Reshaping a nanobody against a VOC domain-containing protein

The surface this nanobody covered on its target, a VOC domain-containing protein, was a stretch of beta strands rich in aromatic side chains, bordered by a short helix and by loops bearing tyrosines and acidic residues. All structures and binding effects here came from model predictions, and experiments might show something different.

The target sequence: MKKVTGIGGVFFKCKDPKAMNEWYQKNLGIDAGQYGASFEWYEDAEGTKKGLTQWATFPDTSKYFDPSDKGFMINYRVENLEVLVGELKAGGVTILDAIETYDYGKFVHILDAEGNKIQLWEPID

The starting nanobody: QVQLQESGGGLVQAGGSLRLSCAASGRIFRLDPVGWFRQAPGKEREFVAAITWASEITNYADSVKGRFTISRDNAKNTVYLQMNSLKPEDTAVYYCAAMRFFSSSREYDYWGQGTQVTVSS

Backbone model:
Amino acid sequence: MKKVTGIGGVFFKCKDPKAMNEWYQKNLGIDAGQYGASFEWYEDAEGTKKGLTQWATFPDTSKYFDPSDKGFMINYRVENLEVLVGELKAGGVTILDAIETYDYGKFVHILDAEGNKIQLWEPID
Amino acid sequence: QVQLQESGGGLVQAGGSLRLSCAASGRIFRLDPVGWFRQAPGKEREFVAAITWASEITNYADSVKGRFTISRDNAKNTVYLQMNSLKPEDTAVYYCAAMRFFSSSREYDYWGQGTQVTVSS
């Protein structure tokens, strides 16, 4: 059974997020604008299930990535967060916080085998 | 449910200053951007300023550049609009608005009730 259904976010630190957003817009055509970029894609071949990937830059001073000392964090979309977290705990994975429920889904943070921070997201549409 | 509450409006003489606050509460993960709009009687609501959470980028309407400063205090979930050198043309109801960080629409989904700013000559 599939645990991760897609990438929900790619977040990285940089010295000057405004300048970096402009670089990506000019050179790669990513419309980061003022607010970051959002990429839509289809989970299925029939084009009936949409996924969303949020792309955003953060200043070097951001604490959003703590306790990881890496300059990035990946958000993975998951189908059933409570079930997955239960399995991860049983497997000895470090779970950084409690599952939090918001208007656009449930979130939790974990560490991978090398201490990279991961955000898990069960989306609400 | 996200709730936005403005405060700090009032009556001020031309050339004076006010600081507006927008406090966010409820089931908030991330609001990005958070911004200010204003609406004078008989006019359409217009953009004033916005600040992003992720990169702290600020944007201003031309009519307020150099006079207004937007800032945010993430620990308090509050965004501020410092309004200096106020003119009678700045008289309006000021609304706080916010987008969801994870949103494909890129539209402001959350709006406050508004706070009145009146600038007398």
């Amino acid at each position: 059974m599939k645990k991760v259904t897609g990438i929900g976010g790619v977040f990285f630190k940089c010295k000057d997020p405004k300048a970096m957003n402009e670089w990506y817009q000019k050179n790669l055509g990513i419309d980061a604008g003022q607010y970051g970029a959002s990429f839509e894609w289809y989970e299925d071949a029939e084009g009936t299930k949409k996924g969303l990937t949020q792309w955003a830059t953060f200043p070097d001073t951001s604490k959003y990535f703590d306790p990881s000392d890496k300059g990035f964090m990946i958000n993975y979309r998951v189908e059933n967060l409570e079930v997955l977290v239960g399995e991860l705990k049983a497997g000895g994975v470090t779970i950084l916080d409690a599952i939090e429920t918001y208007d656009y889904g449930k979130f939790v943070h974990i560490l991978d085998a090398e201490g990279n921070k991961i955000q898990l997201w069960e989306p609400i549409d | 449910q996200v709730q936005l509450q403005e405060s700090g409006g009032g009556l001020v003489q031309a050339g004076g200053s006010l600081r507006l606050s927008c406090a966010a509460s409820g089931r908030i993960f991330r609001l990005d951007p958070v911004g200010w709009f204003r609406q004078a009687p008989g006019k359409e609501r217009e953009f004033v300023a916005a600040i992003t959470w992720a990169s702290e980028i600020t944007n201003y309407a031309d009519s307020v550049k150099g006079r207004f400063t937007i800032s945010r205090d993430n620990a308090k979930n509050t965004v501020y609009l410092q309004m200096n050198s106020l003119k009678p043309e700045d008289t309006a109801v000021y609304y706080c608005a916010a987008m969801r960080f994870f949103s494909s629409s890129r539209e402001y989904d959350y709006w406050g009730q508004g706070t009145q700013v009146t600038v007398s000559s």

Residues are numbered sequentially along each chain, without an antibody numbering scheme. At the start, the binder's CDR3 laid Phe101 and Phe102 on the strands around target Phe11 and Gln54. CDR1 reached target Tyr64, Tyr102 and Tyr104, while CDR2 met target Tyr35 and Phe58. Each trial made swaps in the best design so far, the parent, and was compared with it.

The first trial was R106I, and I'd call it a heavy loser for predicted binding. Binder Arg106, in CDR3, had hydrogen-bonded to the backbone of target Tyr35, and the variant could not be placed reliably on the target. Isoleucine is shorter and has no side-chain donor, so losing that polar reach may have mattered.

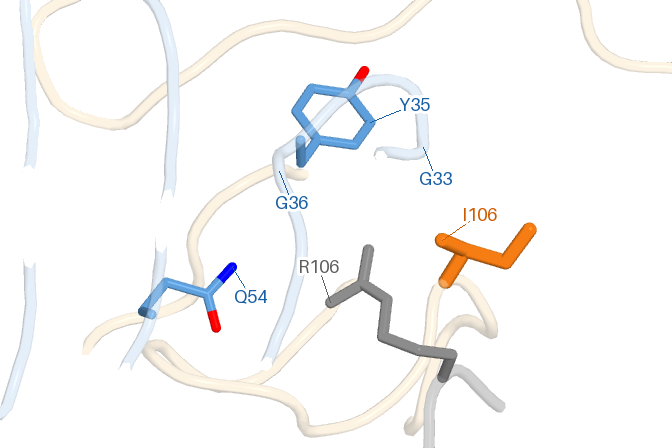
R106I is shown near target Tyr35 and Gln54, with the old side chain gray, the new one orange and the target's residues blue. Dashes in these pictures mark polar contacts in a single prediction; the text goes by what most predictions agree on, which may be fewer bonds.

A54M with R100Y sent predicted affinity sharply down. Binder Ala54 in CDR2 had rested on target Phe58, and Arg100 in CDR3 on target Tyr104. No dependable pose emerged. Methionine added length and tyrosine a rigid ring, so either might have crowded its neighbor, but their effects could not be separated.

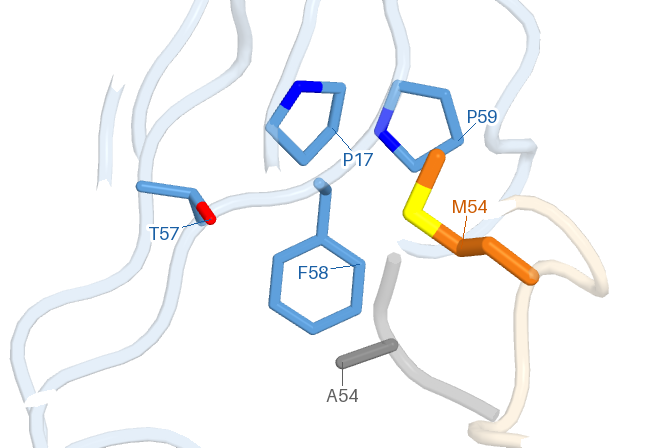
A54M is laid onto the earlier pose, near target Phe58 and Pro59.

The binder with I28W and F29V, both in CDR1, was a far weaker predicted hit than the parent. Its Ile28 had only grazed target Tyr102, whereas Phe29 had nestled among target Tyr64, Tyr102, Tyr104 and Phe107. The variant's placement was uncertain, leaving open whether the added bulk, the lost ring or both were responsible.

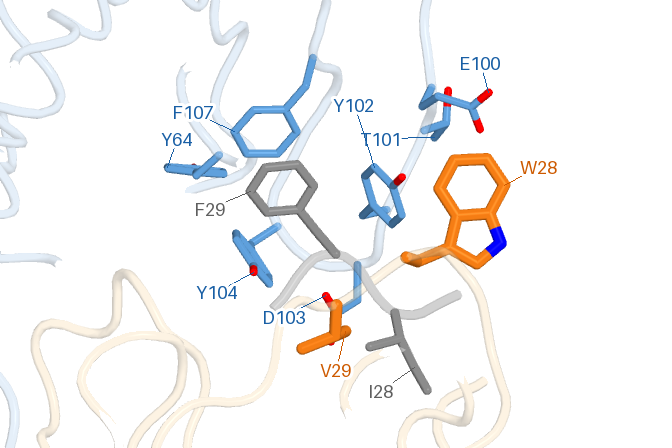
F29V and I28W are laid onto the earlier pose, near target Tyr64, Tyr102, Tyr104 and Phe107.

As for R100S, the binder ended up binding far better in the model and became the parent. Serine kept arginine's packing on target Tyr104 and added a hydrogen bond to target Asp103. Binder Arg27 gained a backbone hydrogen bond with Asp103, and Ser55 bonded to target Thr57, although Phe29 left target Tyr104 and Ser104 lost its hold on target Glu40. The small polar side chain probably let the binder settle closer to the Asp103 loop.

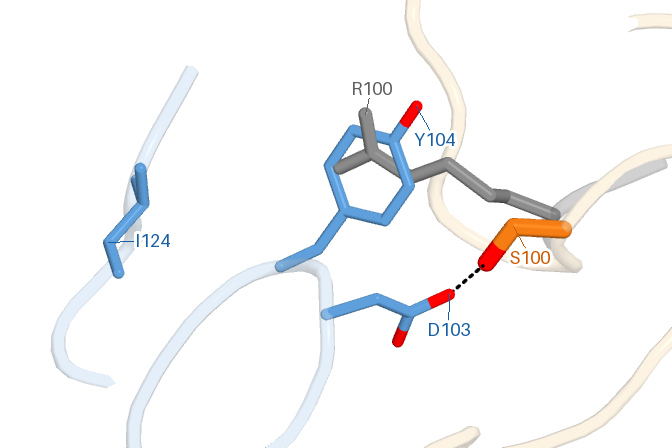
R100S is shown beside target Asp103 and Tyr104.

Next came R106E with Y108F, a pair I'd call a serious loser for modelled binding. Binder Arg106 had bonded to the target's Tyr35 backbone and leaned on its Ser38, while Tyr108 had hardly reached Tyr35. The model found no convincing pose. Glutamate, like isoleucine earlier, could not replace arginine as a donor, though the second swap may have contributed.

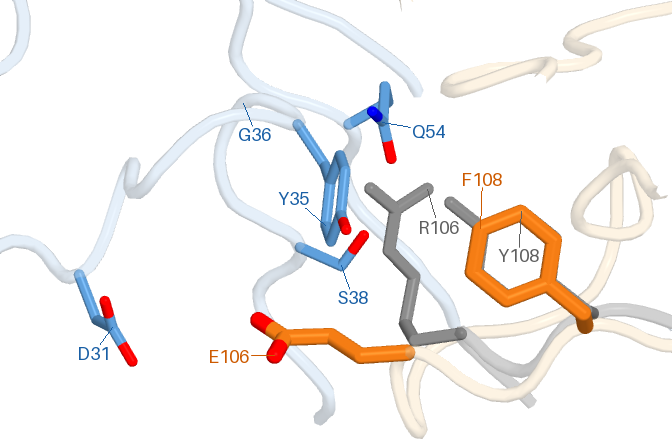
R106E and Y108F are laid onto the earlier pose, near target Tyr35 and Ser38.

With F29M and D109I, computed affinity fell steeply. Binder Phe29 had packed against target Tyr64, Tyr102 and Phe107, its backbone bonding to Asp103, and binder Asp109 in CDR3 had just brushed target Tyr104. One swap traded a ring for a flexible chain and the other removed a charge. Without a trustworthy pose, neither could be singled out.

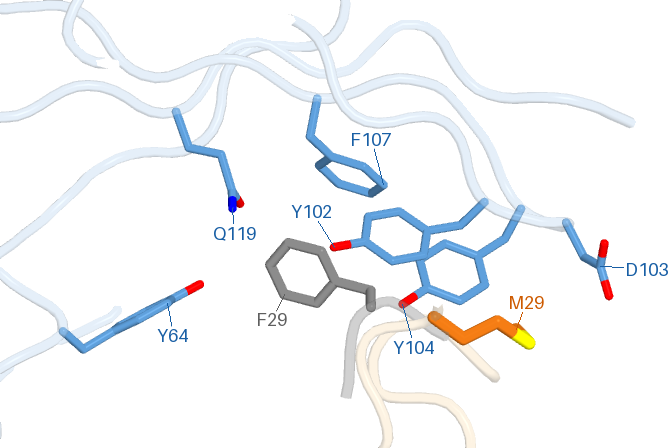
F29M is shown among target Tyr64, Tyr102 and Phe107.

The binder carrying S104I was a much weaker predicted hit than the parent. Its Ser104, in CDR3, had only skimmed target Glu40, Leu52 and Tyr104, and the variant had no reliable placement. Such light contacts did not explain so large a loss.

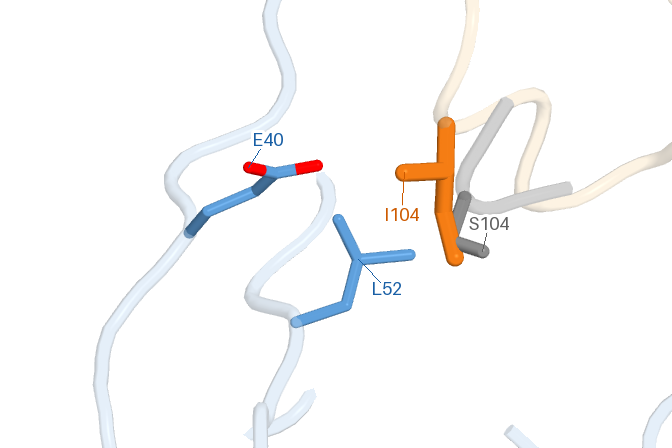
S104I is laid onto the earlier pose, near target Glu40 and Leu52.

With S55M, the binder was predicted to bind better, and it took over as parent. Binder Ser55 had hydrogen-bonded to target Thr57, whereas methionine packed on target Tyr35 and Phe58. The pose shifted. Binder Arg27 gave up its bonds to the target's Thr101 and Asp103 backbone for packing on Tyr102, Phe29 exchanged target Tyr64 for Tyr104, and Leu31 reached target Phe11. A flexible, nonpolar chain against aromatic rings apparently outweighed the lost hydrogen bonds.

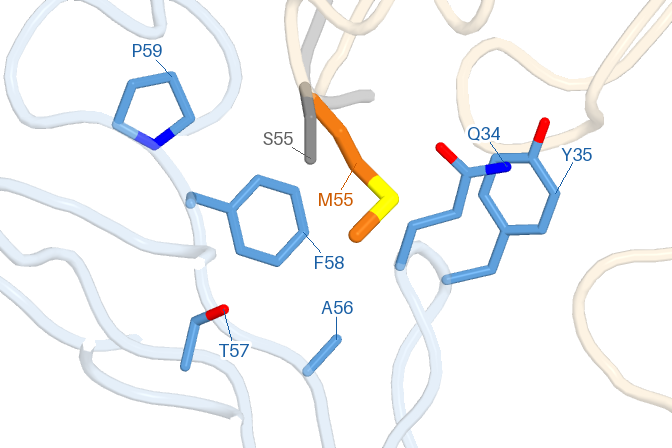
S55M is shown near target Tyr35, Thr57 and Phe58, with the old binder laid onto the new pose.

M55I followed, and I'd call it a big loser for predicted binding. Binder Met55 had spanned target Tyr35 and Phe58, but the isoleucine variant could not be positioned with confidence. Being nonpolar was evidently not enough. Isoleucine branches next to the backbone, unlike serine or methionine, and may have fitted this loop poorly.

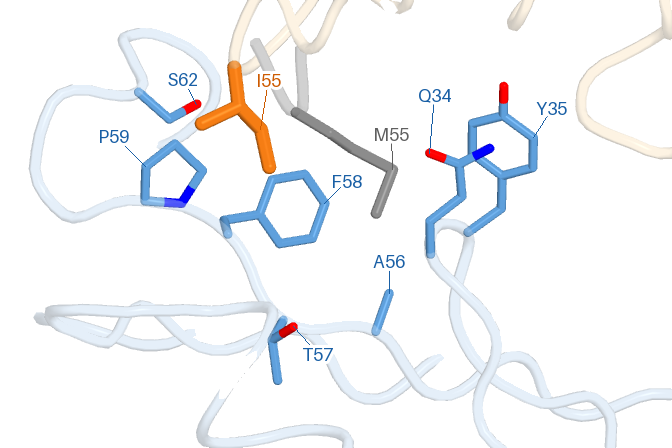
M55I is laid onto the earlier pose, near target Tyr35 and Phe58.

F29N with W53E moved predicted affinity up, and both swaps were carried into the new parent. Binder Phe29 had packed on target Tyr102, Tyr104 and Phe107. Asparagine kept the Tyr102 contact and hydrogen-bonded to Tyr104, a reminder that tyrosine can be a polar partner too. In CDR2, Trp53 had only grazed target Lys63 and Tyr64, and glutamate found no lasting partner. Binder Leu31 lost target Phe11. The new bond was a plausible benefit, but neither swap was tested alone.

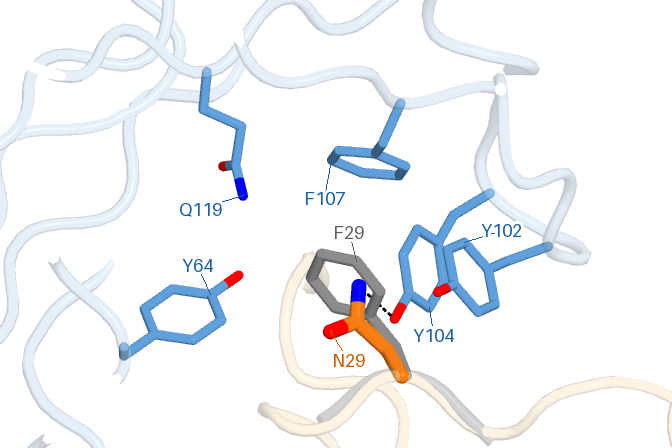
F29N is shown among target Tyr102, Tyr104 and Phe107.

The binder with S103D was a comparable hit to the parent in the predictions, so the parent stayed. Its Ser103, in CDR3, had made a backbone hydrogen bond to target Ser38, while aspartate merely brushed target Ser38, Leu52 and Gln54. Binder Arg106 regained a bond to the target's Tyr35 backbone, perhaps offsetting the loss.

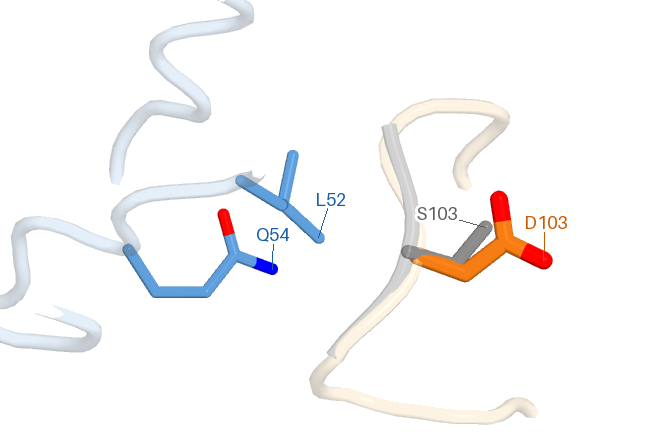
S103D is shown near target Leu52 and Gln54.

As for S104I, tried again on this newer parent, the binder was expected to bind about as well as before, and the swap was not kept. Binder Ser104 had by now recovered its hydrogen bond to target Glu40. Isoleucine replaced it with packing on Glu40 and Leu52, while binder Arg27 stopped packing on target Glu100. The same swap had been very costly earlier, so its effect seemed to depend on the surrounding sequence and pose.

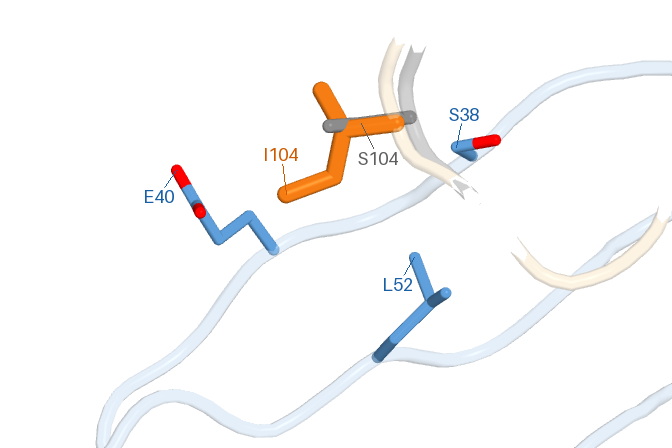
S104I is shown near target Ser38, Glu40 and Leu52.

I'd call S100D a major loser for computed binding. Like serine, aspartate packed on target Tyr104, but the pose moved. Binder Asn29 lost its bond to Tyr104, Arg27 slipped off target Glu100, and Leu31 left target Phe58. New packing by Asn29 on target Phe107, and by Arg30 and Glu53 on Phe58, did not compensate. A negative charge close to target Asp103 may have been repelled.

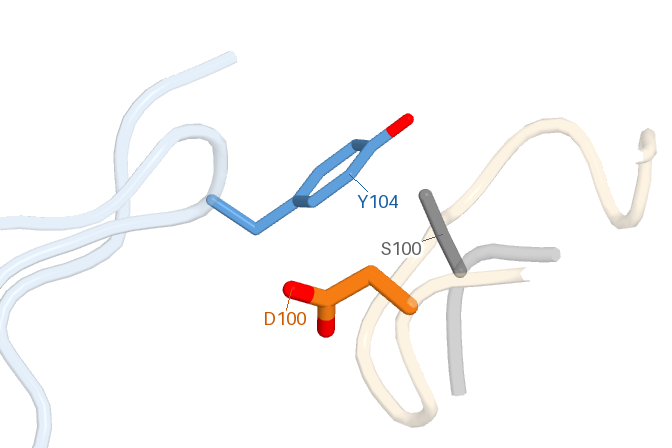
S100D is shown beside target Tyr104.

For N29F with M55E, predicted affinity dropped a long way, and no credible pose remained. Binder Asn29 had touched target Tyr102 and bonded to Tyr104, while Met55 had lain against target Tyr35 and Phe58. Phenylalanine had served in earlier parents, which cast suspicion on putting a charge against those rings at position 55, though the trial did not isolate it.

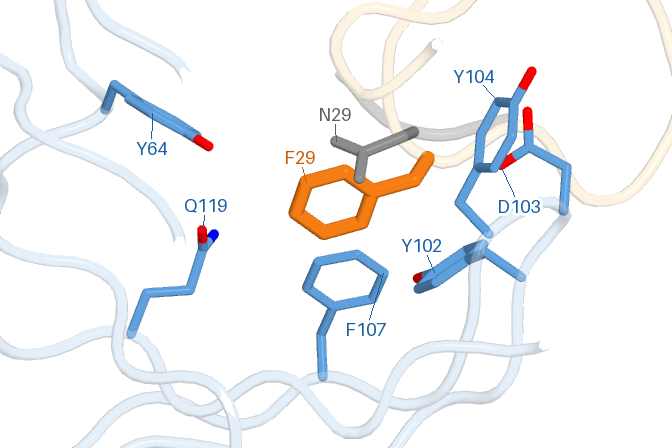
N29F is shown among target Tyr102, Tyr104 and Phe107.

The binder with P33S was a weaker modelled hit than the parent. Its Pro33, in CDR1, had packed on target Tyr35, and serine kept that contact and added a hydrogen bond. However, binder Ile57 lost Tyr35, and Ser103 lost its backbone bond to target Ser38. Proline's rigidity may have been worth more than the added bond.

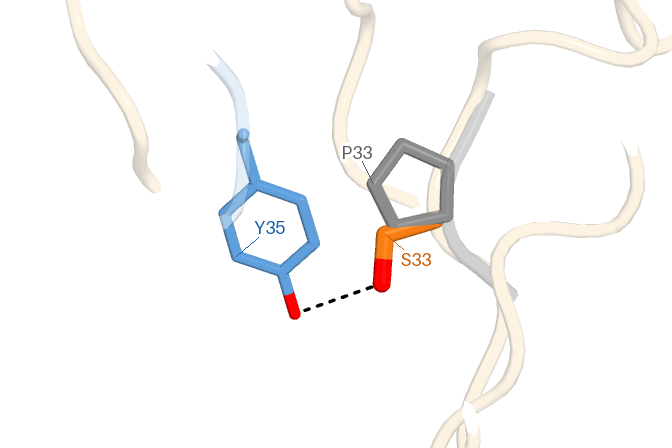
P33S is shown beside target Tyr35.

With D32S, the binder ended up binding worse by prediction. Its Asp32, in CDR1, had both packed on and hydrogen-bonded to target Tyr104, which the shorter serine scarcely reached. Binder Asn29 lost its bond to Tyr104 too, and Phe101 lost its backbone bond to target Gln54 and its packing on Ala56. Binder Thr52 gained target Tyr35 and Arg106 bonded to Gln54, but the aspartate appeared to support a more valuable network.

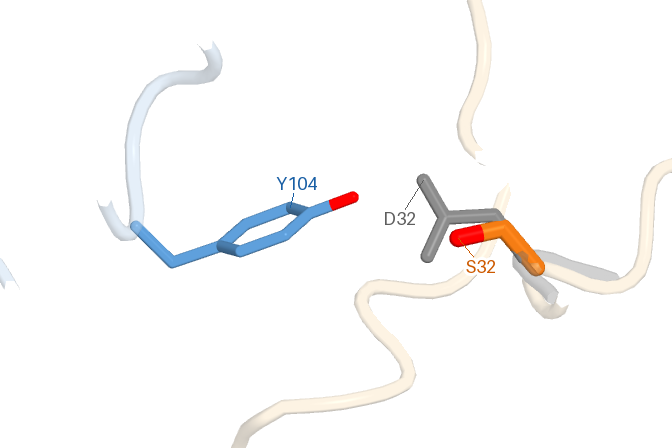
D32S is shown beside target Tyr104.

M55P with Y110F I'd call a severe loser for predicted binding. Binder Met55 had covered target Tyr35 and Phe58, and Tyr110 in CDR3 had packed on and hydrogen-bonded to target Asp103. Proline constrains the backbone and lacks methionine's reach, while phenylalanine lacks the hydroxyl. Either could have mattered, and the variant's pose was too uncertain to tell.

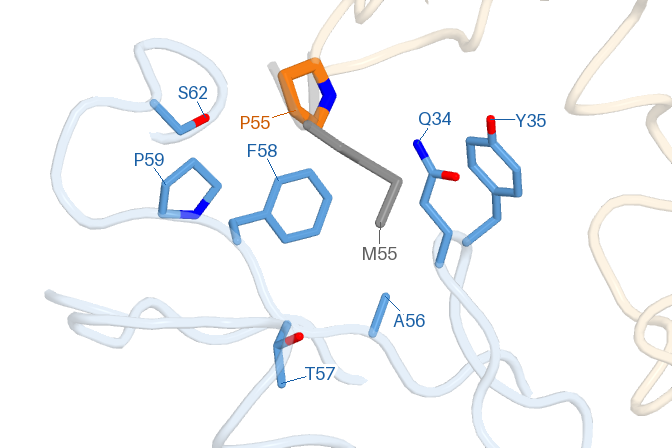
M55P is laid near target Tyr35 and Phe58.

T52F brought computed affinity down. Binder Thr52, in CDR2, had hardly touched target Tyr35, and phenylalanine packed against it. Yet binder Met55 lost Tyr35, and Ile57 lost both Tyr35 and Gln34, although Arg106 gained a bond to the target's Gly36 backbone. The new ring seemed to displace neighbors that already covered this patch.

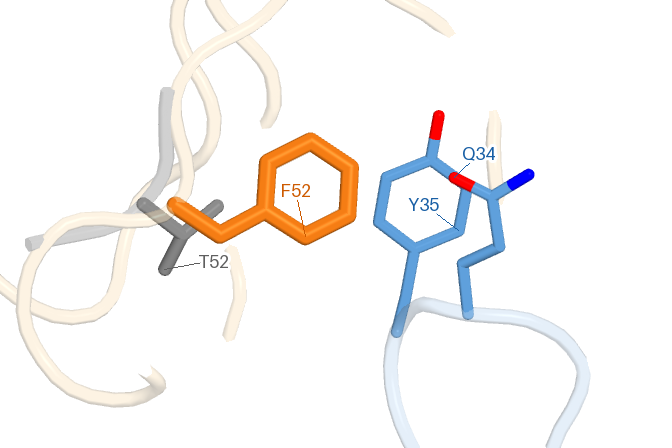
T52F is shown near target Gln34 and Tyr35.

The best design overall therefore carried R100S, S55M, F29N and W53E. It had a confidently modelled interface and was predicted to bind far better than the start.

Its sequence: QVQLQESGGGLVQAGGSLRLSCAASGRINRLDPVGWFRQAPGKEREFVAAITEAMEITNYADSVKGRFTISRDNAKNTVYLQMNSLKPEDTAVYYCAAMSFFSSSREYDYWGQGTQVTVSS

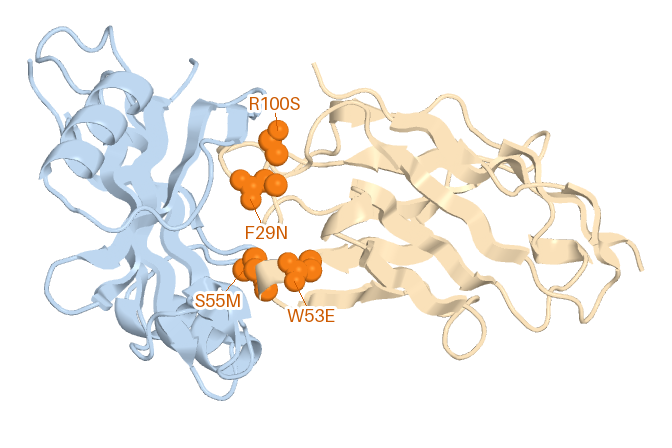
The final complex is shown with the target pale blue, the binder pale orange and the side chains that differ from the start as orange spheres.

So what did this target want? The predictions favored an aromatic center, with binder Phe101 and Phe102 on the strands around target Phe11 and Gln54, though neither was ever swapped. At target Asp103 and Tyr104, they favored a small, uncharged serine at binder position 100 and an aspartate at 32, accompanied by the hydrogen-bonding Asn29 and Tyr110. Nearby, binder Arg27 formed a salt bridge with target Glu100. At target Tyr35 and Phe58, they favored a long, flexible, nonpolar methionine at binder position 55, with Pro33 and Ile57 also on Tyr35, and arginine retained at 106.

The predictions argued against a negative charge at binder position 100, isoleucine at 55 or 106, a bulky ring at 52, and serine at 32 or 33. Positions 103 and 104 tolerated the swaps tried in the final parent, without predicted gain. Above all, a new contact was worth having only when weighed against what the neighboring residues gave up.